The target is a RidA family protein from Gammaproteobacteria.

Target sequence: MSTFTPVIPQGMETYYNDYQFAPAVRSGDLMIISGQLGFNPDGSLPTEPASQIHNAFQAIGYILQSEGLDFDSVIAIDSFHVGDMHQQFQLMIGEKATFIAEPHPAWTAVGVASLAMPEALVEIKVTARIS

Starting binder sequence: SEELEMLRFFLERADDERRREALRELIEALEKGEGVEEKVFYGLRSFARAKLRKEFKDPKKAEEALKKFVKLLKKLKKKN

Backbone model:
């Protein structure tokens, strides 16, 4: 028997069926959300890092709400950034604040050489507590 | 109304323009009897929980107020 349940919100079936990963999984009292890129609704990536960060949080919000959760359930954030890490860290603080209030989750932010898409500047993974 | 008073309470305490815009949209929707798109709600429960915990010394009263707010948000979700 499986020890976790895939979470596949409406409209995200392609990730599960074609790219073979779940948008999120639930296991016990935790929900782990796969890293989200900052896509616009039309599937493009904006050139501005702040816009990609905002869009990534919007995608996370969509996944959270599909399970009846909001950002007050987030306990940890891992963010991965391409380019100027100092600039992106500051942009991340600003954008994150518009979604997540106190108490603040754990957070690791690191620079990486590249992400899965050539235009991608940020990827954000969150862990949420269901209860 | 109690619902409008609740939304105005949070609007007065919003720290950024994106939050204020979301709350104004909710007020407008309530007055018109209309729903709003789901993405307007992202982060509002987190924001509301934090502000209510600062407002009420009794955590039980803060949680009761939060439940009323969450019920209002569910009422305002777009039905399509």
């Amino acid at each position: 028997m499986s020890t976790f349940t895939p979470v596949i919100p409406q409209g995200m079936e392609t990730y599960y069926n074609d790219y073979q990963f779940a948008p999120a999984v639930r296991s016990g009292d935790l929900m782990i959300i796969s890293g989200q890129l900052g896509f616009n609704p039309d599937g493009s990536l904006p050139t501005e890092p702040a816009s990609q960060i905002h869009n990534a949080f919007q995608a996370i919000g969509y996944i959270l709400q599909s399970e009846g959760l909001d950002f007050d359930s987030v306990i940890a954030i891992d963010s991965f950034h391409v380019g100027d890490m100092h600039q992106q860290f500051q942009l991340m603080i600003g954008e994150k604040a518009t979604f997540i209030a106190e108490p603040h989750p754990a957070w690791t932010a690191v620079g990486v050489a590249s992400l899965a898409m050539p235009e991608a500047l940020v990827e954000i993974k969150v862990t949420a507590r269901i209860s | 109304s109690e619902e409008l008073e609740m939304l105005r309470f949070f609007l007065e305490r919003a720290d950024d323009e994106r939050r204020r815009e979301a709350l104004r949209e909710l007020i407008e929707a309530l007055e018109k009897g209309e729903g709003v798109e789901e993405k307007v709600f992202y982060g509002l429960r987190s924001f509301a929980r934090a502000k209510l915990r600062k407002e009420f010394k009794d955590p039980k009263k803060a949680e009761e107020a939060l439940k009323k707010f969450v019920k209002l948000l569910k009422k305002l979700k777009k039905k399509n």

All structures and binding outcomes here are computer predictions, with nothing measured in the laboratory.

## Design 1

What does L66->K, in the binder's fourth helix, do to predicted binding?

Result: Predicted binding is improved. Leucine has no steady contact with the target, whereas lysine forms a salt bridge with target D72, a likely source of the gain. Binder R49 trades its own salt bridge with D72 for a hydrogen bond to that residue's backbone and packs against target P103. Binder R45 and S46 each give up a hydrogen bond, while Y42 gains contact with target F71. K66 is carried forward.

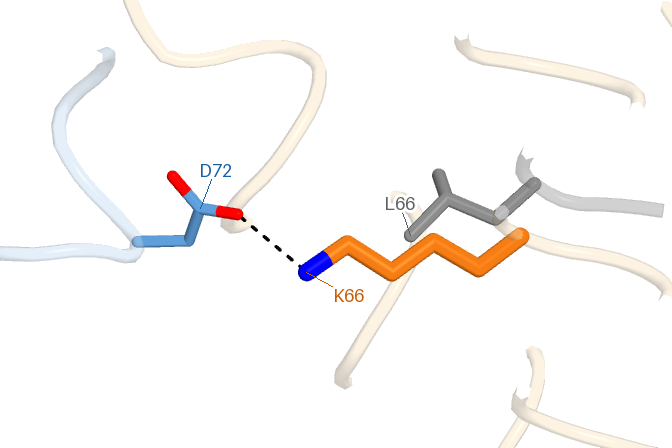
L66->K beside target D72, with the old side chain in gray, the new one in orange and target residues in blue. In every panel, a dashed line is a polar contact in that particular model; the text counts only contacts that most of the models share.

## Design 2

How does the binder respond to E38->R/A50->S, in a loop and the third helix?

Result: The design ranks far lower than the best design so far, and no reliable binding pose emerges. Binder E38 had rested against target Q65, and A50 against target E102. Reversing the charge at 38 is the more drastic change, but this pair alone cannot assign blame.

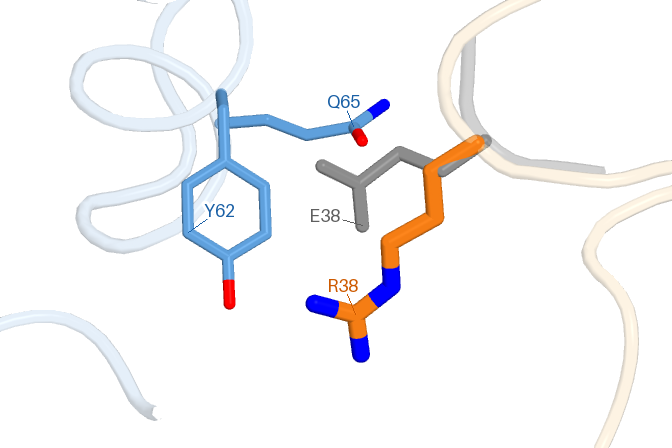
E38->R with target Y62 and Q65.

## Design 3

What happens with D16->N/R18->N, in a binder loop and the second helix that follows it?

Result: The modelled interaction gets weaker. Binder D16 packs against target T98, while N16 only grazes A97 and T98. Binder R18 hydrogen-bonds to the T98 backbone and lies against T98 and F99, but N18 keeps only the T98 packing. Asparagine may be too short to replace arginine here. Neither mutation is kept.

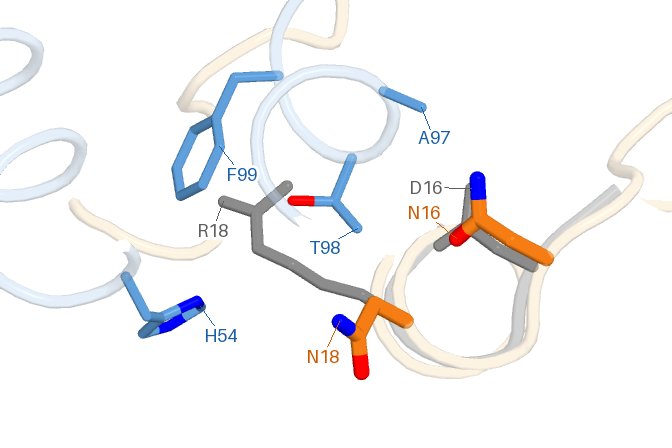
D16->N/R18->N with target H54, A97, T98 and F99.

## Design 4

How does R45->E/S46->L, near the start of the binder's third helix, affect the ranking?

Result: It falls sharply, and the binder has no dependable placement. Binder R45 had formed a salt bridge with target D72 and hydrogen bonds with G68 and D70. Glutamate would bring negative charge to this acidic patch. Binder S46 had fitted against target F71 and D72 and hydrogen-bonded to the A101 backbone, where leucine is bulkier and has no hydroxyl. Either change could explain the loss.

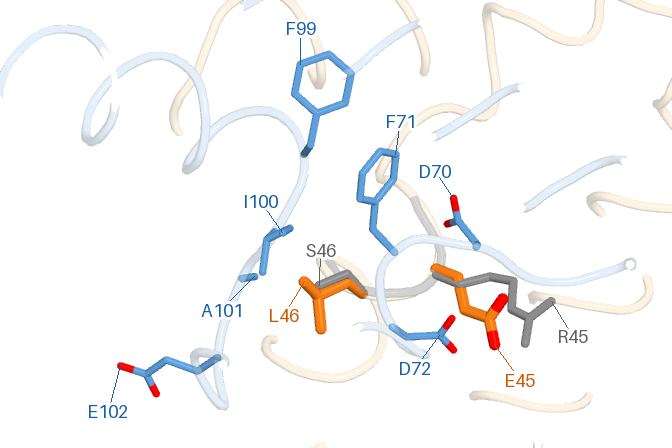
R45->E/S46->L laid onto the earlier design's pose, with target D70, F71, D72 and F99 to E102.

## Design 5

What about G43->N/S46->I, on either side of the start of that helix?

Result: The pair is expected to reduce affinity greatly, and the pose becomes uncertain. The backbone of binder G43 had hydrogen-bonded to target D70, and adding a side chain may disturb this close approach. Isoleucine at 46, like leucine, cannot supply serine's hydrogen bond to the target A101 backbone. The two effects cannot be separated.

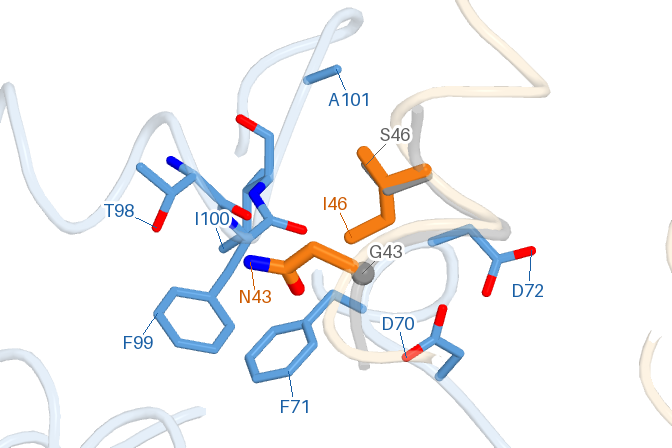
G43->N/S46->I laid onto the earlier design's pose, with target D70 to D72 and T98 to A101.

## Design 6

What follows from E38->D, which shortens a binder loop side chain by one carbon?

Result: Predicted binding is greatly reduced, with no convincing pose. The charge is the same, so length or local backbone preference may matter. Glutamate's modest contact with target Q65 does not explain so large a loss.

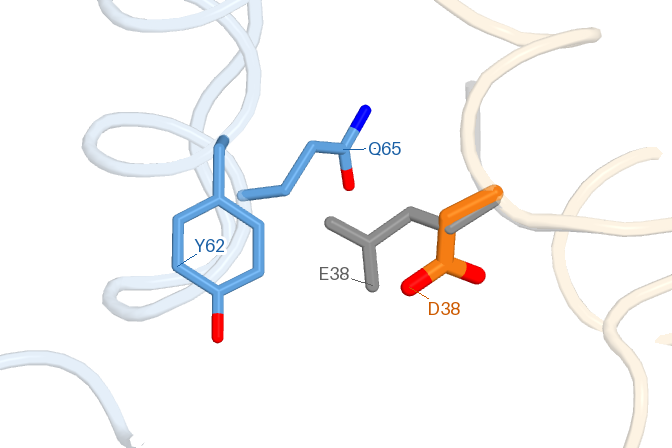
E38->D laid onto the earlier design's pose, with target Y62 and Q65.

## Design 7

How does the binder's third helix take two aromatic rings, R49->Y/A50->Y?

Result: This design ranks far lower and finds no clear binding position. Binder R49 had hydrogen-bonded to the target D72 backbone and packed against D72 and P103, while A50 sat against E102. The rings may crowd this target loop, and they also remove a positive charge from an acidic neighbourhood.

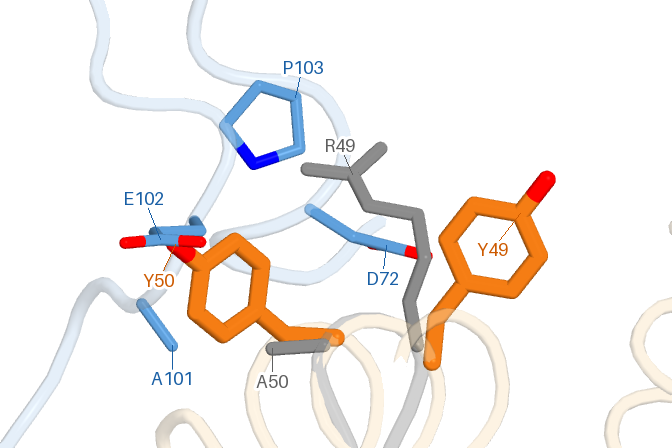
R49->Y/A50->Y laid onto the earlier design's pose, with target D72, A101, E102 and P103.

## Design 8

Where does R18->H/E38->D, in the binder's second helix and a later loop, leave the design?

Result: The modelled interaction gets much weaker, and no pose can be trusted. Histidine may lack the reach for arginine's contacts with target T98 and F99. However, E38->D causes a similar collapse alone, so little can be inferred about H18.

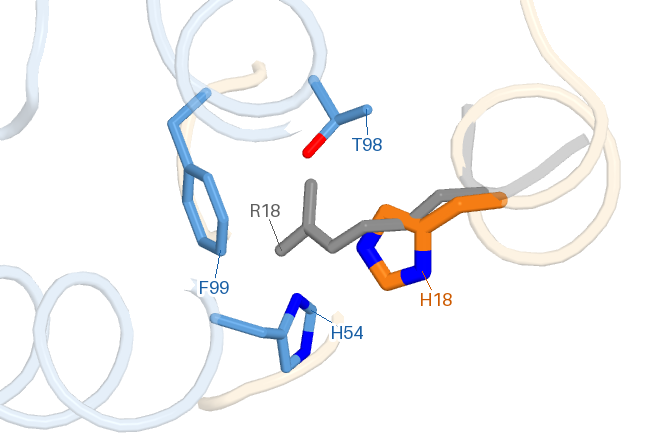
R18->H laid onto the earlier design's pose, with target H54, T98 and F99.

## Design 9

What is the effect of D16->H/R53->Q, in a binder loop and the third helix?

Result: The mutations are expected to reduce affinity. Binder H16 touches target A97 as well as T98, and binder Y42 gains a hydrogen bond to the target Y62 backbone. Meanwhile, Q53 loses arginine's faint contact with target P103. These contacts do not explain the drop, though losing positive charge near the acidic target loop may contribute.

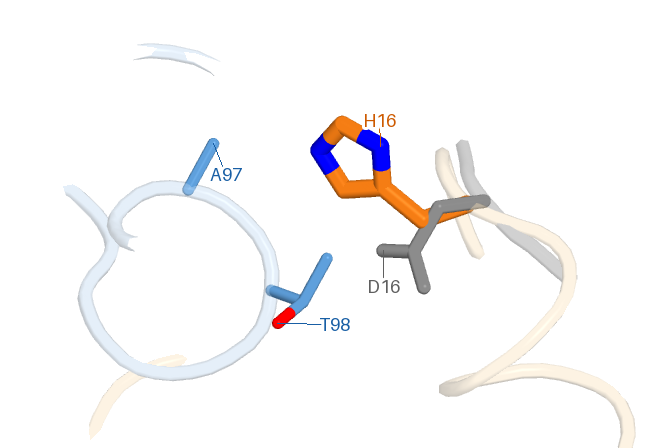
D16->H with target A97 and T98.

## Design 10

How does R18->N, in the binder's second helix, fare by itself?

Result: It ranks lower than the best design so far. Asparagine just brushes target T98, losing the backbone hydrogen bond and the packing against F99. This supports a need for arginine's long, hydrogen-bonding side chain, and could account for the loss in design 3.

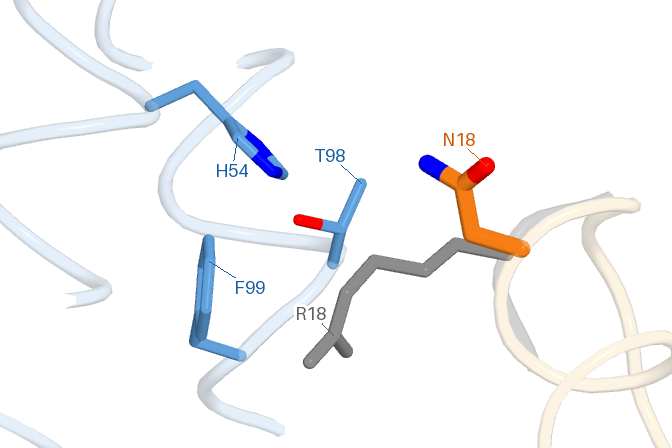
R18->N with target H54, T98 and F99.

## Design 11

What happens when the binder mutations D16->N/A50->S, each seen with another partner, are combined?

Result: The modelled interaction gets stronger, and both are carried forward alongside K66. Binder position 16 still packs against target T98, and position 50 against E102, so the contacts do not reveal why, or which mutation helps. Since S50 is tolerated here, E38->R becomes the likelier cause of the loss in design 2.

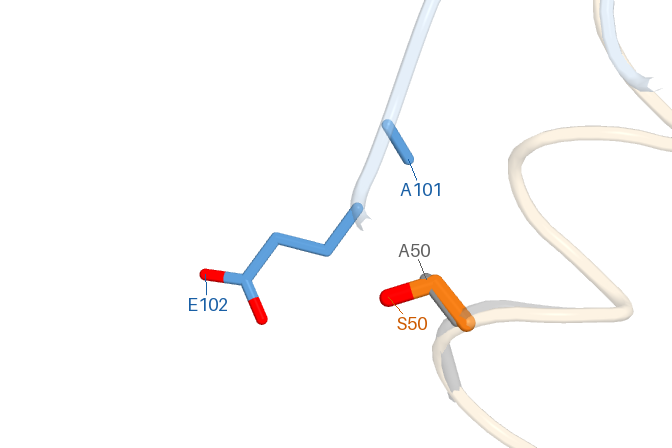
A50->S with target A101 and E102.

## Design 12

What does R45->P do near the start of the binder's third helix?

Result: Predicted binding is sharply reduced. Proline still touches target D70, but the salt bridge with D72 and the hydrogen bonds with G68 and D70 disappear. It has neither a positive charge nor a backbone NH to donate, which probably explains much of the loss. Binder L44 also loses its backbone hydrogen bond to D70, and binder R18 shifts from target F99 and the T98 backbone toward H54 and E95.

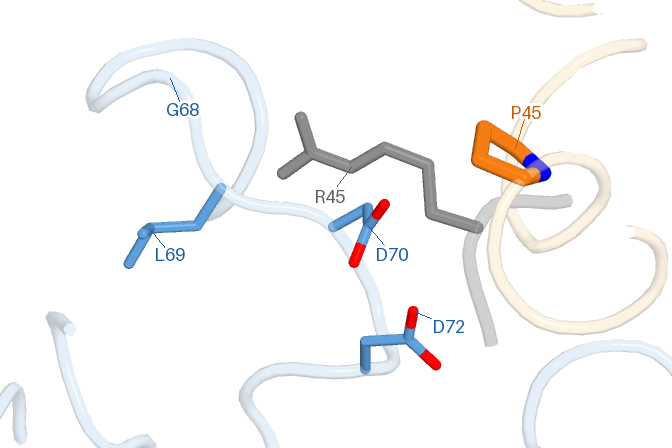
R45->P with target G68, L69, D70 and D72.

## Design 13

How does R19->F/S50->Y, in the binder's second and third helices, compare with the best design so far?

Result: It ranks far lower, without a credible pose. Binder R19 had hydrogen-bonded to the target A97 backbone, which phenylalanine's side chain cannot do. Tyrosine at 50 may be too large beside target E102, as in design 7, although both designs include a second mutation.

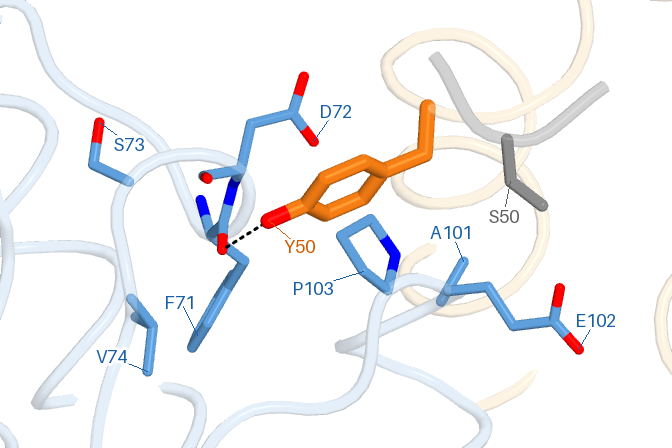
S50->Y with target F71 to V74 and A101 to P103.

## Design 14

What comes of N16->T/R18->L, where a binder loop leads into the second helix?

Result: The pair is expected to reduce affinity substantially. Binder T16 makes no steady contact with the target. L18 still packs against target T98 but loses the backbone hydrogen bond and the F99 contact, and binder R19 lets go of the target A97 backbone. Hydrophobic packing seems a poor substitute for these polar contacts, though both mutations may contribute.

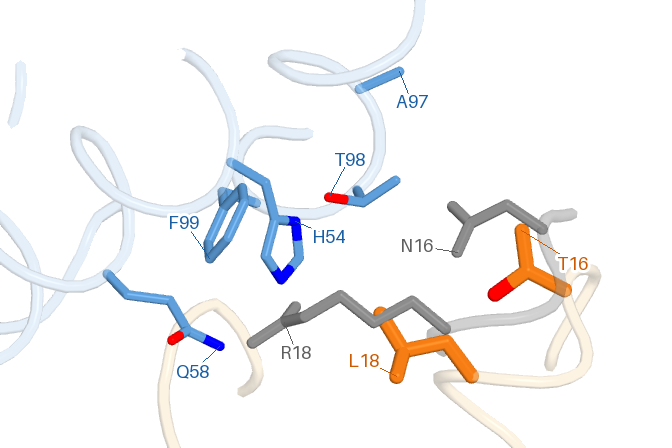
N16->T/R18->L with target H54, Q58, A97, T98 and F99.

## Design 15

How do two arginines in the binder's third helix, S50->R/K54->R, change the prediction?

Result: The modelled interaction gets far weaker, leaving no well-defined pose. Binder S50 had packed against target E102, and K54 had lightly touched it. Arginine might seem a natural partner for that glutamate, but its bulk at 50 may outweigh the attraction. The part played by R54 is unresolved.

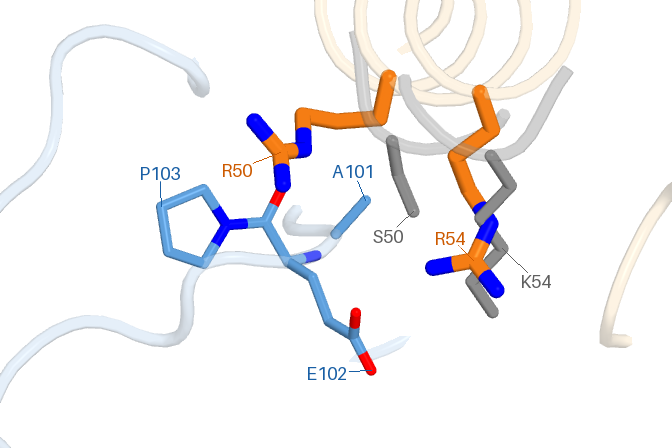
S50->R/K54->R with target A101, E102 and P103.

## Design 16

What does L44->Q/S50->D, both in the binder's third helix, do to the ranking?

Result: The design ranks higher, and both mutations are kept. Binder Q44 preserves the backbone hydrogen bond to target D70. D50 packs against target A101 as well as E102, despite bringing a like charge close to E102. Elsewhere, binder K77 gains a hydrogen bond to target Q65 and R18 packs against H54, while R19 loses its bond to the A97 backbone. The added contacts may outweigh the repulsion, but neither mutation can be credited alone.

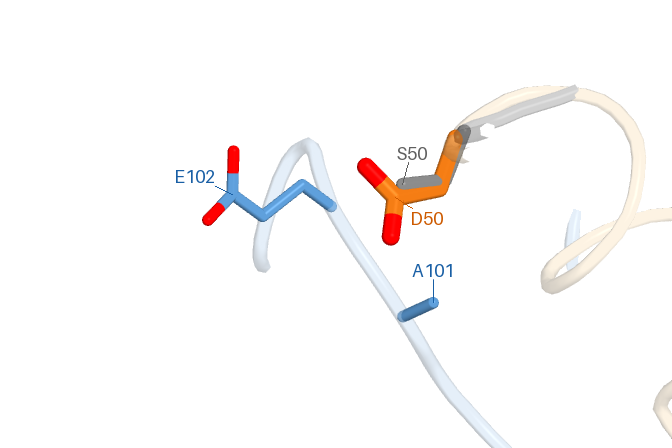
S50->D with target A101 and E102.

## The best design and what the target favors

Design 16 is the best overall, with a confidently modelled interface and far better predicted binding than the start. It carries D16->N/L44->Q/A50->D/L66->K.

Final binder sequence: SEELEMLRFFLERADNERRREALRELIEALEKGEGVEEKVFYGQRSFARDKLRKEFKDPKKAEEAKKKFVKLLKKLKKKN

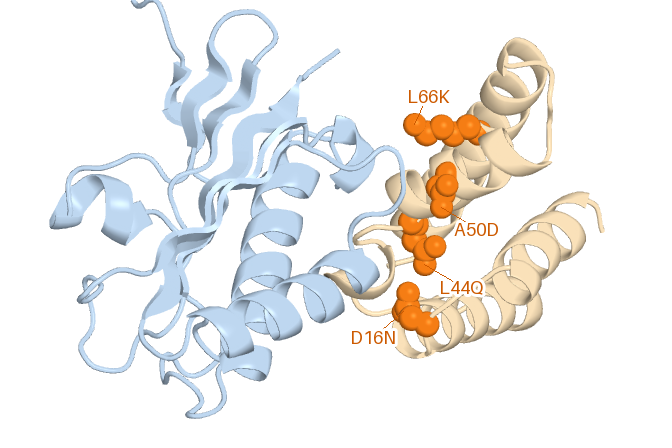
The final complex, with the target in pale blue, the binder in pale orange and side chains that differ from the start as orange spheres.

The predictions favor a binder that grips the acidic target stretch from D70 to D72. The backbone of binder residues 43 to 45 hydrogen-bonds to D70, while the positive side chains of R45 and K66 pair with D72 and R49 bonds to its backbone. Beside them, the small hydroxyl side chain of S46 reaches the target A101 backbone. Proline at 45 is strongly disfavored, as are the tested pairs that replace R45, R49 or G43, or put a bulky hydrophobic residue at 46.

Binder Y42, which is never varied, lays its aromatic ring against target Q58, G61, Y62, Q65, F71 and F99. Around target T98, the predictions favor long, positive side chains. In the final complex, binder R18 packs against H54 and T98 and pairs with E95, and R19 hydrogen-bonds to the T98 backbone, with N16 packing alongside. Every design that replaces either arginine ranks lower.

Near target A101 and E102, size appears to matter more than charge. Alanine, serine and aspartate are all accommodated at binder position 50, with K54 forming a salt bridge to E102 in the final complex, whereas designs with tyrosine or arginine at 50 rank far lower. The predictions also favor keeping binder E38, where even aspartate is poorly tolerated for reasons the contacts leave unexplained.